The target is a phage gp6-like head-tail connector protein from Bradymonadales.

Target sequence: MTDIFNKLHAAVEIIFWADTRTGMLEALQEAAEPILALRAEEFGDEASRSELRYIQEILEEYSGVEGFYSSDVRNEVREALAMVLALYRREVGR

Starting minibinder: MSEEELSEEEIEELAEEYQEKVSDIKDELIDIFRNPGEDSEEYLEELEELREEIEDIIEEAKEVINDDLAYQLLLAITLIEILREIIKRNR

Predicted complex (target, then binder):
């Protein structure tokens, strides 16, 4: 409960207060530590568990990626960022 | 030339001006994000003002918004909505 909230709160703080010129993948990567510390089984609903797994897969798949990336990668990263916010909003609403 | 009406320098300068405005909004949101339980009615008023400011930026900058700026504006609007939910639940 509070542990999940604290990790999501930290991730959102890092992403939201990343430099406005920071790319979406870079912002997500800066929040990797609190995100990777979450475990899917800690969430009581399948939607949250699936979203966390997707976010963590994106972080792992694009680990070390720098520079230009395709529109498909940008769309996947955008979806992952939206899922971080969805997890946070859902945790706040508990 | 077809796209040369605004130079790349002019577009970059406009984007920087809007990014600075977004940075100012971020500075106003961080205190609320970290401490939403104090001065809740004042924060709700401030959040509404910031929401209106973001909507104005979106309209003003729509012809020069790149994907990153658009994302930052959407993120800010979403966070404002979440903070309003937190504050209203704690009243």
């Amino acid at each position: 409960m509070t542990d999940i909230f604290n990790k999501l709160h930290a991730a959102v703080e890092i992403i939201f207060w990343a430099d406005t010129r920071t790319g979406m993948l870079e912002a997500l990567q800066e929040a990797a530590e609190p995100i990777l510390a979450l475990r899917a089984e800690e969430f009581g609903d399948e939607a949250s568990r699936s979203e966390l797994r997707y976010i963590q897969e994106i972080l792992e798949e694009y680990s070390g990626v720098e520079g230009f990336y395709s529109s498909d990668v940008r769309n996947e990263v955008r979806e992952a960022l939206a899922m971080v916010l969805a997890l946070y909003r859902r945790e706040v609403g508990r | 030339m077809s796209e040369e009406e605004l130079s790349e320098e002019e577009i970059e300068e406009l984007a920087e001006e809007y990014q600075e405005k977004v940075s100012d909004i971020k500075d106003e949101l961080i205190d609320i994000f970290r401490n939403p339980g104090e001065d809740s009615e004042e924060y709700l008023e401030e959040l509404e003002e910031l929401r209106e400011e973001i909507e104005d930026i979106i309209e003003e900058a729509k012809e020069v918004i790149n994907d990153d700026l658009a994302y930052q504006l959407l993120l800010a609007i979403t966070l404002i909505e979440i903070l309003r939910e937190i504050i209203k639940r704690n009243r």

All structures and changes in binding described here come from computation, not measurement.

The first design combines Q19L, I57V and E85M. Binder Gln19 and Ile57 have no steady partners, while Glu85 forms a salt bridge with target Arg89. Predicted binding is essentially unchanged, so the starting sequence remains the template. Met85 lies against target Val92 and Leu19 grazes target Thr20. The salt bridge seems dispensable, or the new packing offsets its loss.

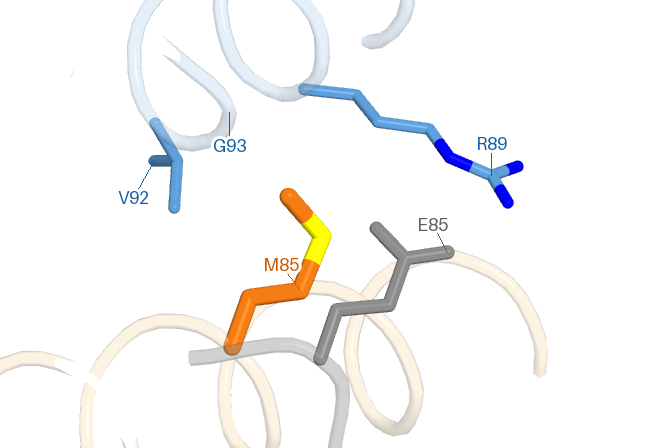
E85M near target Arg89, Val92 and Gly93, with the old side chain gray, the new one orange and target residues blue. The close-ups each come from a single predicted structure, whose polar contacts are dashed; the text follows the consensus of the predictions, so the two can differ.

Next come K26Q and Q72M. Binder Lys26 rests on target Phe16 and Trp17 and hydrogen-bonds to the backbone there and at Ala18, whereas Gln72 only brushes target Thr20. Computed binding goes down sharply, with no reliable pose. Shorter, neutral glutamine may be a poor replacement for lysine's grip on the backbone, though Met72 could also contribute.

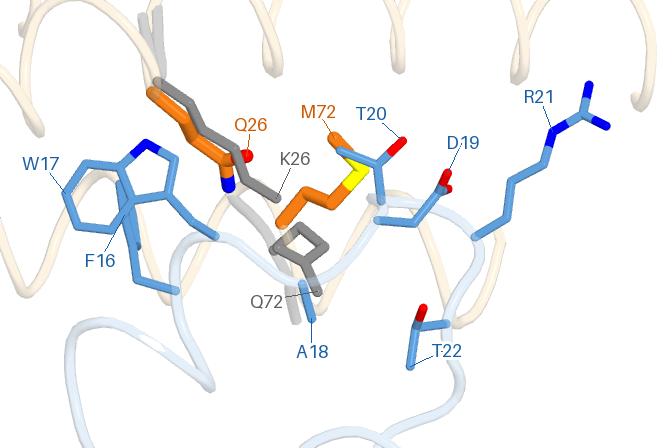
K26Q and Q72M overlaid on the template's pose, near target Phe16, Trp17, Ala18 and Thr20.

E16Q, L29K and E85Y alter a binder glutamate that skims target Arg21, a leucine against target Phe16, and the salt bridge to target Arg89. The set is predicted to impair binding severely, and the complex cannot be modelled with confidence. A charge beside the phenyl ring is one plausible cause.

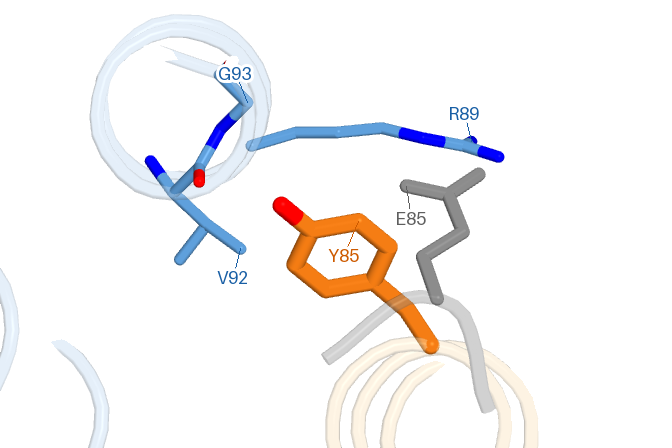
E85Y overlaid on the template's pose, near target Arg89, Val92 and Gly93.

I30R replaces a binder isoleucine that sits against target Trp17. Predicted binding is improved, and this design becomes the template. Arg30 keeps the tryptophan contact and adds a salt bridge to target Glu13. Arginine probably suits the spot because its long stem can cover the ring while its tip reaches the acid.

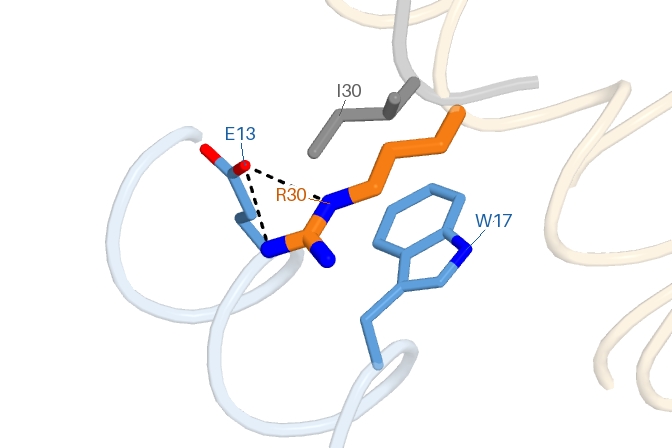
I30R with target Glu13 and Trp17.

L79E and E85L change the binder leucine touching target Phe16 and Trp17 and the glutamate paired with target Arg89. Computed binding drops steeply, and no dependable pose emerges. Since methionine was tolerated at binder position 85, the likelier problem is a carboxylate buried against aromatic rings.

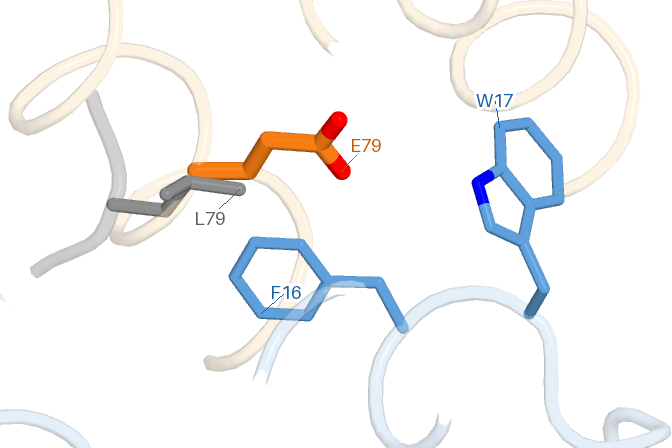
L79E with target Phe16 and Trp17.

In D31V and L74W, neither original binder residue makes steady contact with the target. The pair is predicted to improve binding greatly, and both enter the template. Trp74 spreads over target Leu81, Ala82 and Leu85, while Val31 stays out of contact. The large ring probably covers a nonpolar patch beyond leucine's reach, although neither substitution is tested alone.

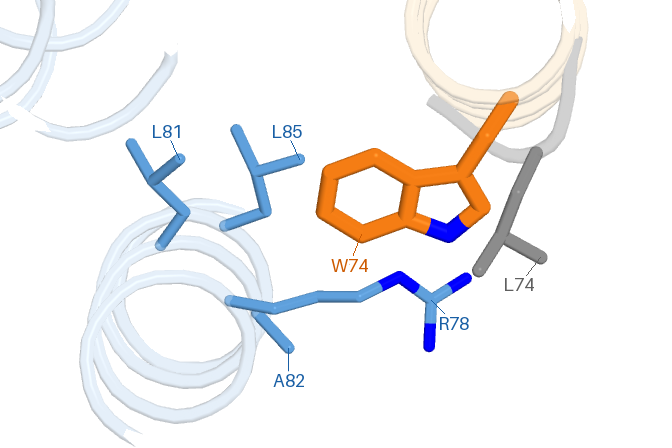
L74W with target Arg78, Leu81, Ala82 and Leu85.

The next design carries D67L and L79N. Binder Asp67 lightly touches target Arg74, and Leu79 meets target Phe16 and Trp17. Predicted binding is greatly reduced. Leu67 leans on target Arg74, Asn79 retains only Phe16, and binder Arg30 loses its salt bridge. A polar amide may be costly in this aromatic setting.

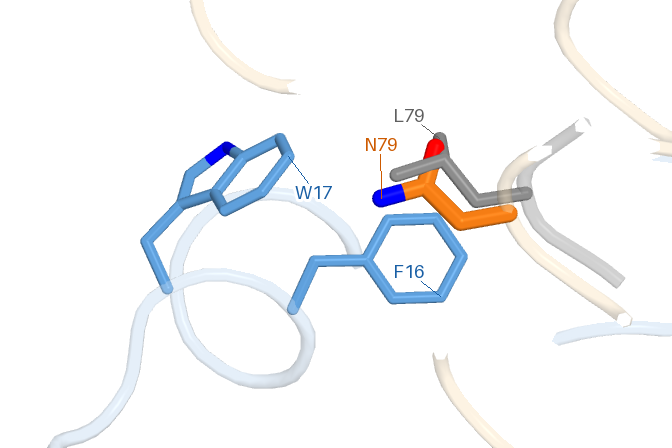
L79N with target Phe16 and Trp17.

L75A and I86L act on binder residues lying against target Phe16 and Val92, respectively. Computed binding stays about level, and the template is kept. Ala75 still touches Phe16, and Leu86 reaches target Phe5 as well as Val92. Both sites appear to allow some nonpolar variation. Binder Glu85 also loses its salt bridge, again without an evident net cost.

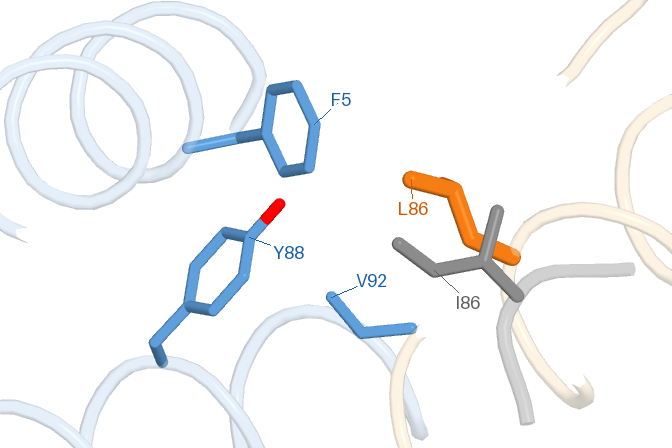
I86L with target Phe5, Tyr88 and Val92.

K26A and E85N remove the binder lysine bonded to the backbone of target Phe16 and the glutamate paired with target Arg89. Together they are predicted to impair binding strongly. Ala26 keeps only a main-chain hydrogen bond to target Trp17, and Asn85 has no steady partner. Given the earlier tolerance for losing that salt bridge, the missing lysine is the stronger suspect.

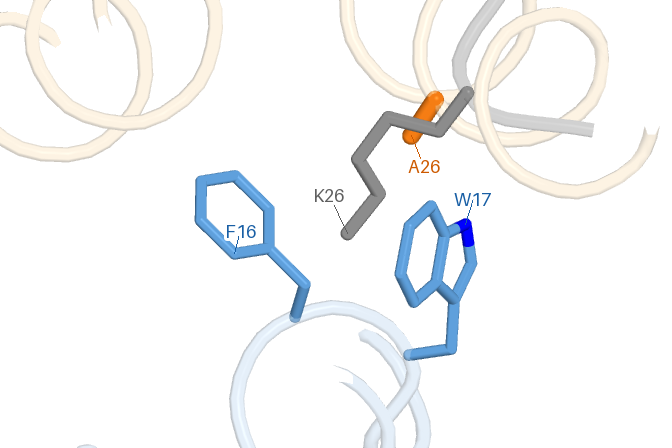
K26A with target Phe16 and Trp17.

K26W and R30L replace that same lysine and the binder arginine spanning target Glu13 and Trp17. Computed binding goes down a long way. Trp26 contacts target Phe16, Asp19 and Thr20, and Leu30 contacts Phe16 and Trp17. The added packing apparently cannot repay the lost hydrogen bonds and salt bridge.

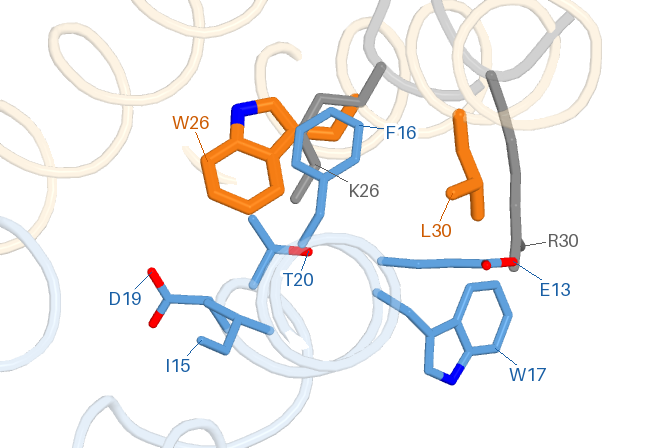
K26W and R30L with target Glu13, Phe16, Trp17, Asp19 and Thr20.

Another design joins D27R, L75P and L79A. Binder Asp27 grazes target Trp17, both leucines touch target Phe16, and Leu79 also meets Trp17. Predicted binding is much reduced, with no trustworthy placement of the binder. Proline may well disrupt the binder's third helix, but its effect cannot be separated from the others.

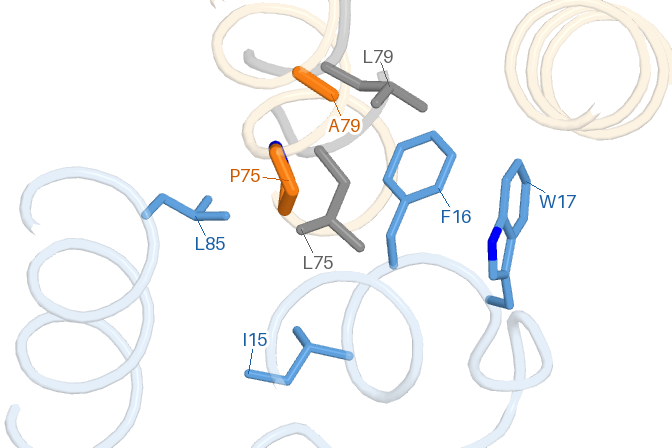
L75P and L79A with target Ile15, Phe16, Trp17 and Leu85.

L29F, R30T and L79S all change binder residues around target Trp17. In the template, Leu29 just reaches it, Arg30 also pairs with target Glu13, and Leu79 also touches target Phe16. The combination is predicted to impair binding badly. Phe29 and Ser79 contact Phe16, while Thr30 keeps Trp17 without the salt bridge. That loss and another polar residue at position 79 could both matter.

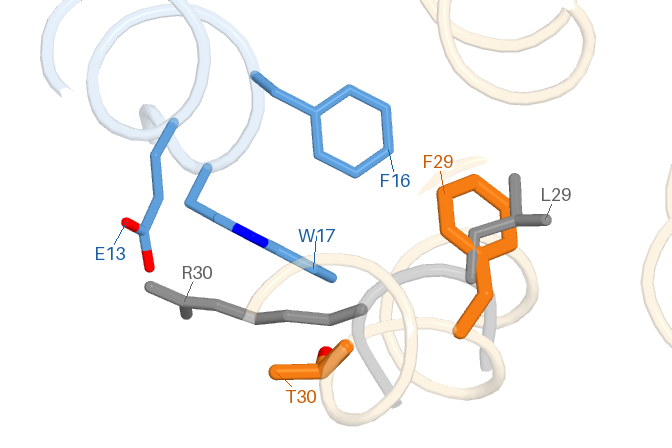
R30T and L29F with target Glu13, Phe16 and Trp17.

Y71H changes only the binder tyrosine resting on target Met24 and Leu81. Computed binding goes down. His71 contacts target Arg78 instead, and binder Trp74 loses touch with target Leu85. The smaller, more polar ring seems to cover this nonpolar surface less well, even though binder Asp68 gains salt bridges.

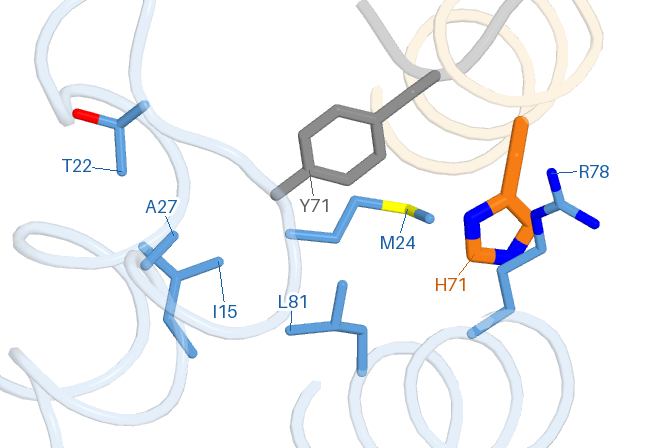
Y71H with target Met24, Arg78 and Leu81.

F33V and Y71I pair a change at that tyrosine with one at binder Phe33, which nestles among target His9, Val12, Glu13, Trp17 and Tyr88. Predicted binding is reduced by a wide margin. Val33 makes no steady contact, while Ile71 touches target Met24 and Arg78. Valine is probably too short to fill the phenylalanine's site, and losing the tyrosine may add to the cost.

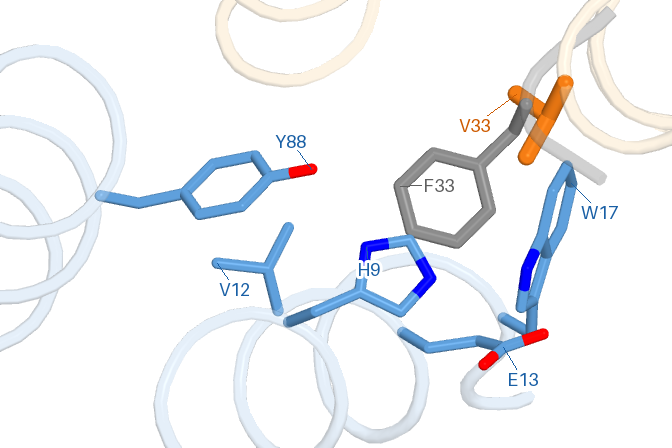
F33V with target His9, Val12, Glu13, Trp17 and Tyr88.

K26W now appears alone, replacing the binder lysine that hydrogen-bonds to the target backbone at Phe16 and Trp17. It is predicted to impair binding heavily. Trp26 lies on target Phe16 and Thr20 without those bonds, and binder Arg30 trades its salt bridge for the Phe16 backbone. This suggests that position 26 needs a slender, charged donor more than extra bulk.

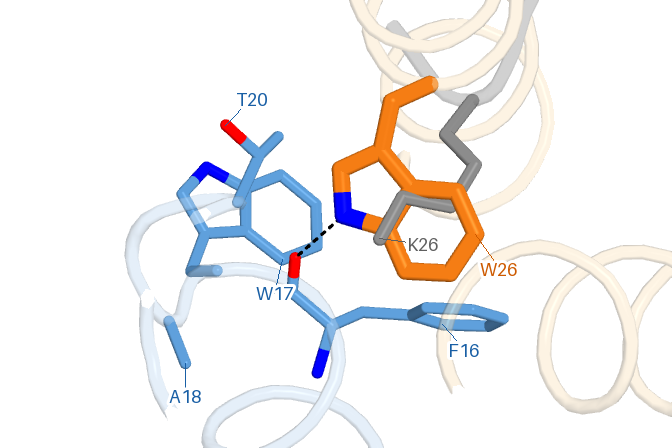
K26W with target Phe16, Trp17, Ala18 and Thr20.

Q19L, F33W and L79A come together next. Binder Gln19 brushes target Thr20, Phe33 fills the site between target His9, Trp17 and Tyr88, and Leu79 touches target Phe16 and Trp17. Computed binding goes up, making this the new template. Trp33 occupies the same site, reaches Phe16 and hydrogen-bonds to target Glu13, which loses its salt bridge to binder Arg34. Ala79 keeps Phe16, and Leu19 still only grazes Thr20. The small, nonpolar alanine may leave room for the larger ring, though no substitution here is isolated.

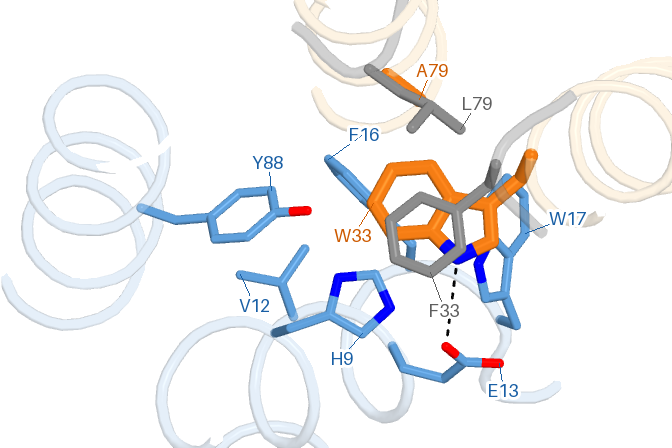
F33W and L79A with target His9, Val12, Glu13, Phe16, Trp17 and Tyr88.

That design is the best overall, carrying Q19L, I30R, D31V, F33W, L74W and L79A. Its modelled interface is confident, and its predicted binding is far better than at the start.

Final sequence: MSEEELSEEEIEELAEEYLEKVSDIKDELRVIWRNPGEDSEEYLEELEELREEIEDIIEEAKEVINDDLAYQLWLAITAIEILREIIKRNR

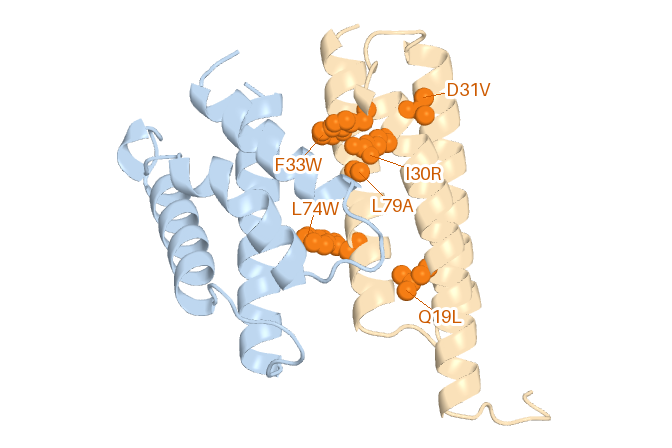
The final complex, with the target pale blue, the binder pale orange and side chains that differ from the start as orange spheres.

For this target, the predictions favor a binder that surrounds Phe16 and Trp17 and covers the nonpolar surface nearby. On the binder's first helix, that means lysine at 26 to bond with the target backbone and a large aromatic residue at 33. Arginine at 30 is also favored, lying on target Trp17 near Glu13, although their salt bridge is not seen in the final model.

On the binder's third helix, they favor tyrosine at 71 against target Met24 and Leu81, and tryptophan at 74 over target Leu81, Ala82 and Leu85. Positions 75, 79 and 86 do best with nonpolar side chains, with alanine at 79 succeeding alongside binder Trp33. The salt bridge from binder Glu85 looks negotiable.

The predictions argue against replacing binder Lys26 or shrinking the rings at 33 and 71. Polar or charged residues at 79, lysine at 29 and proline at 75 are also best avoided, although that evidence comes only from combined substitutions.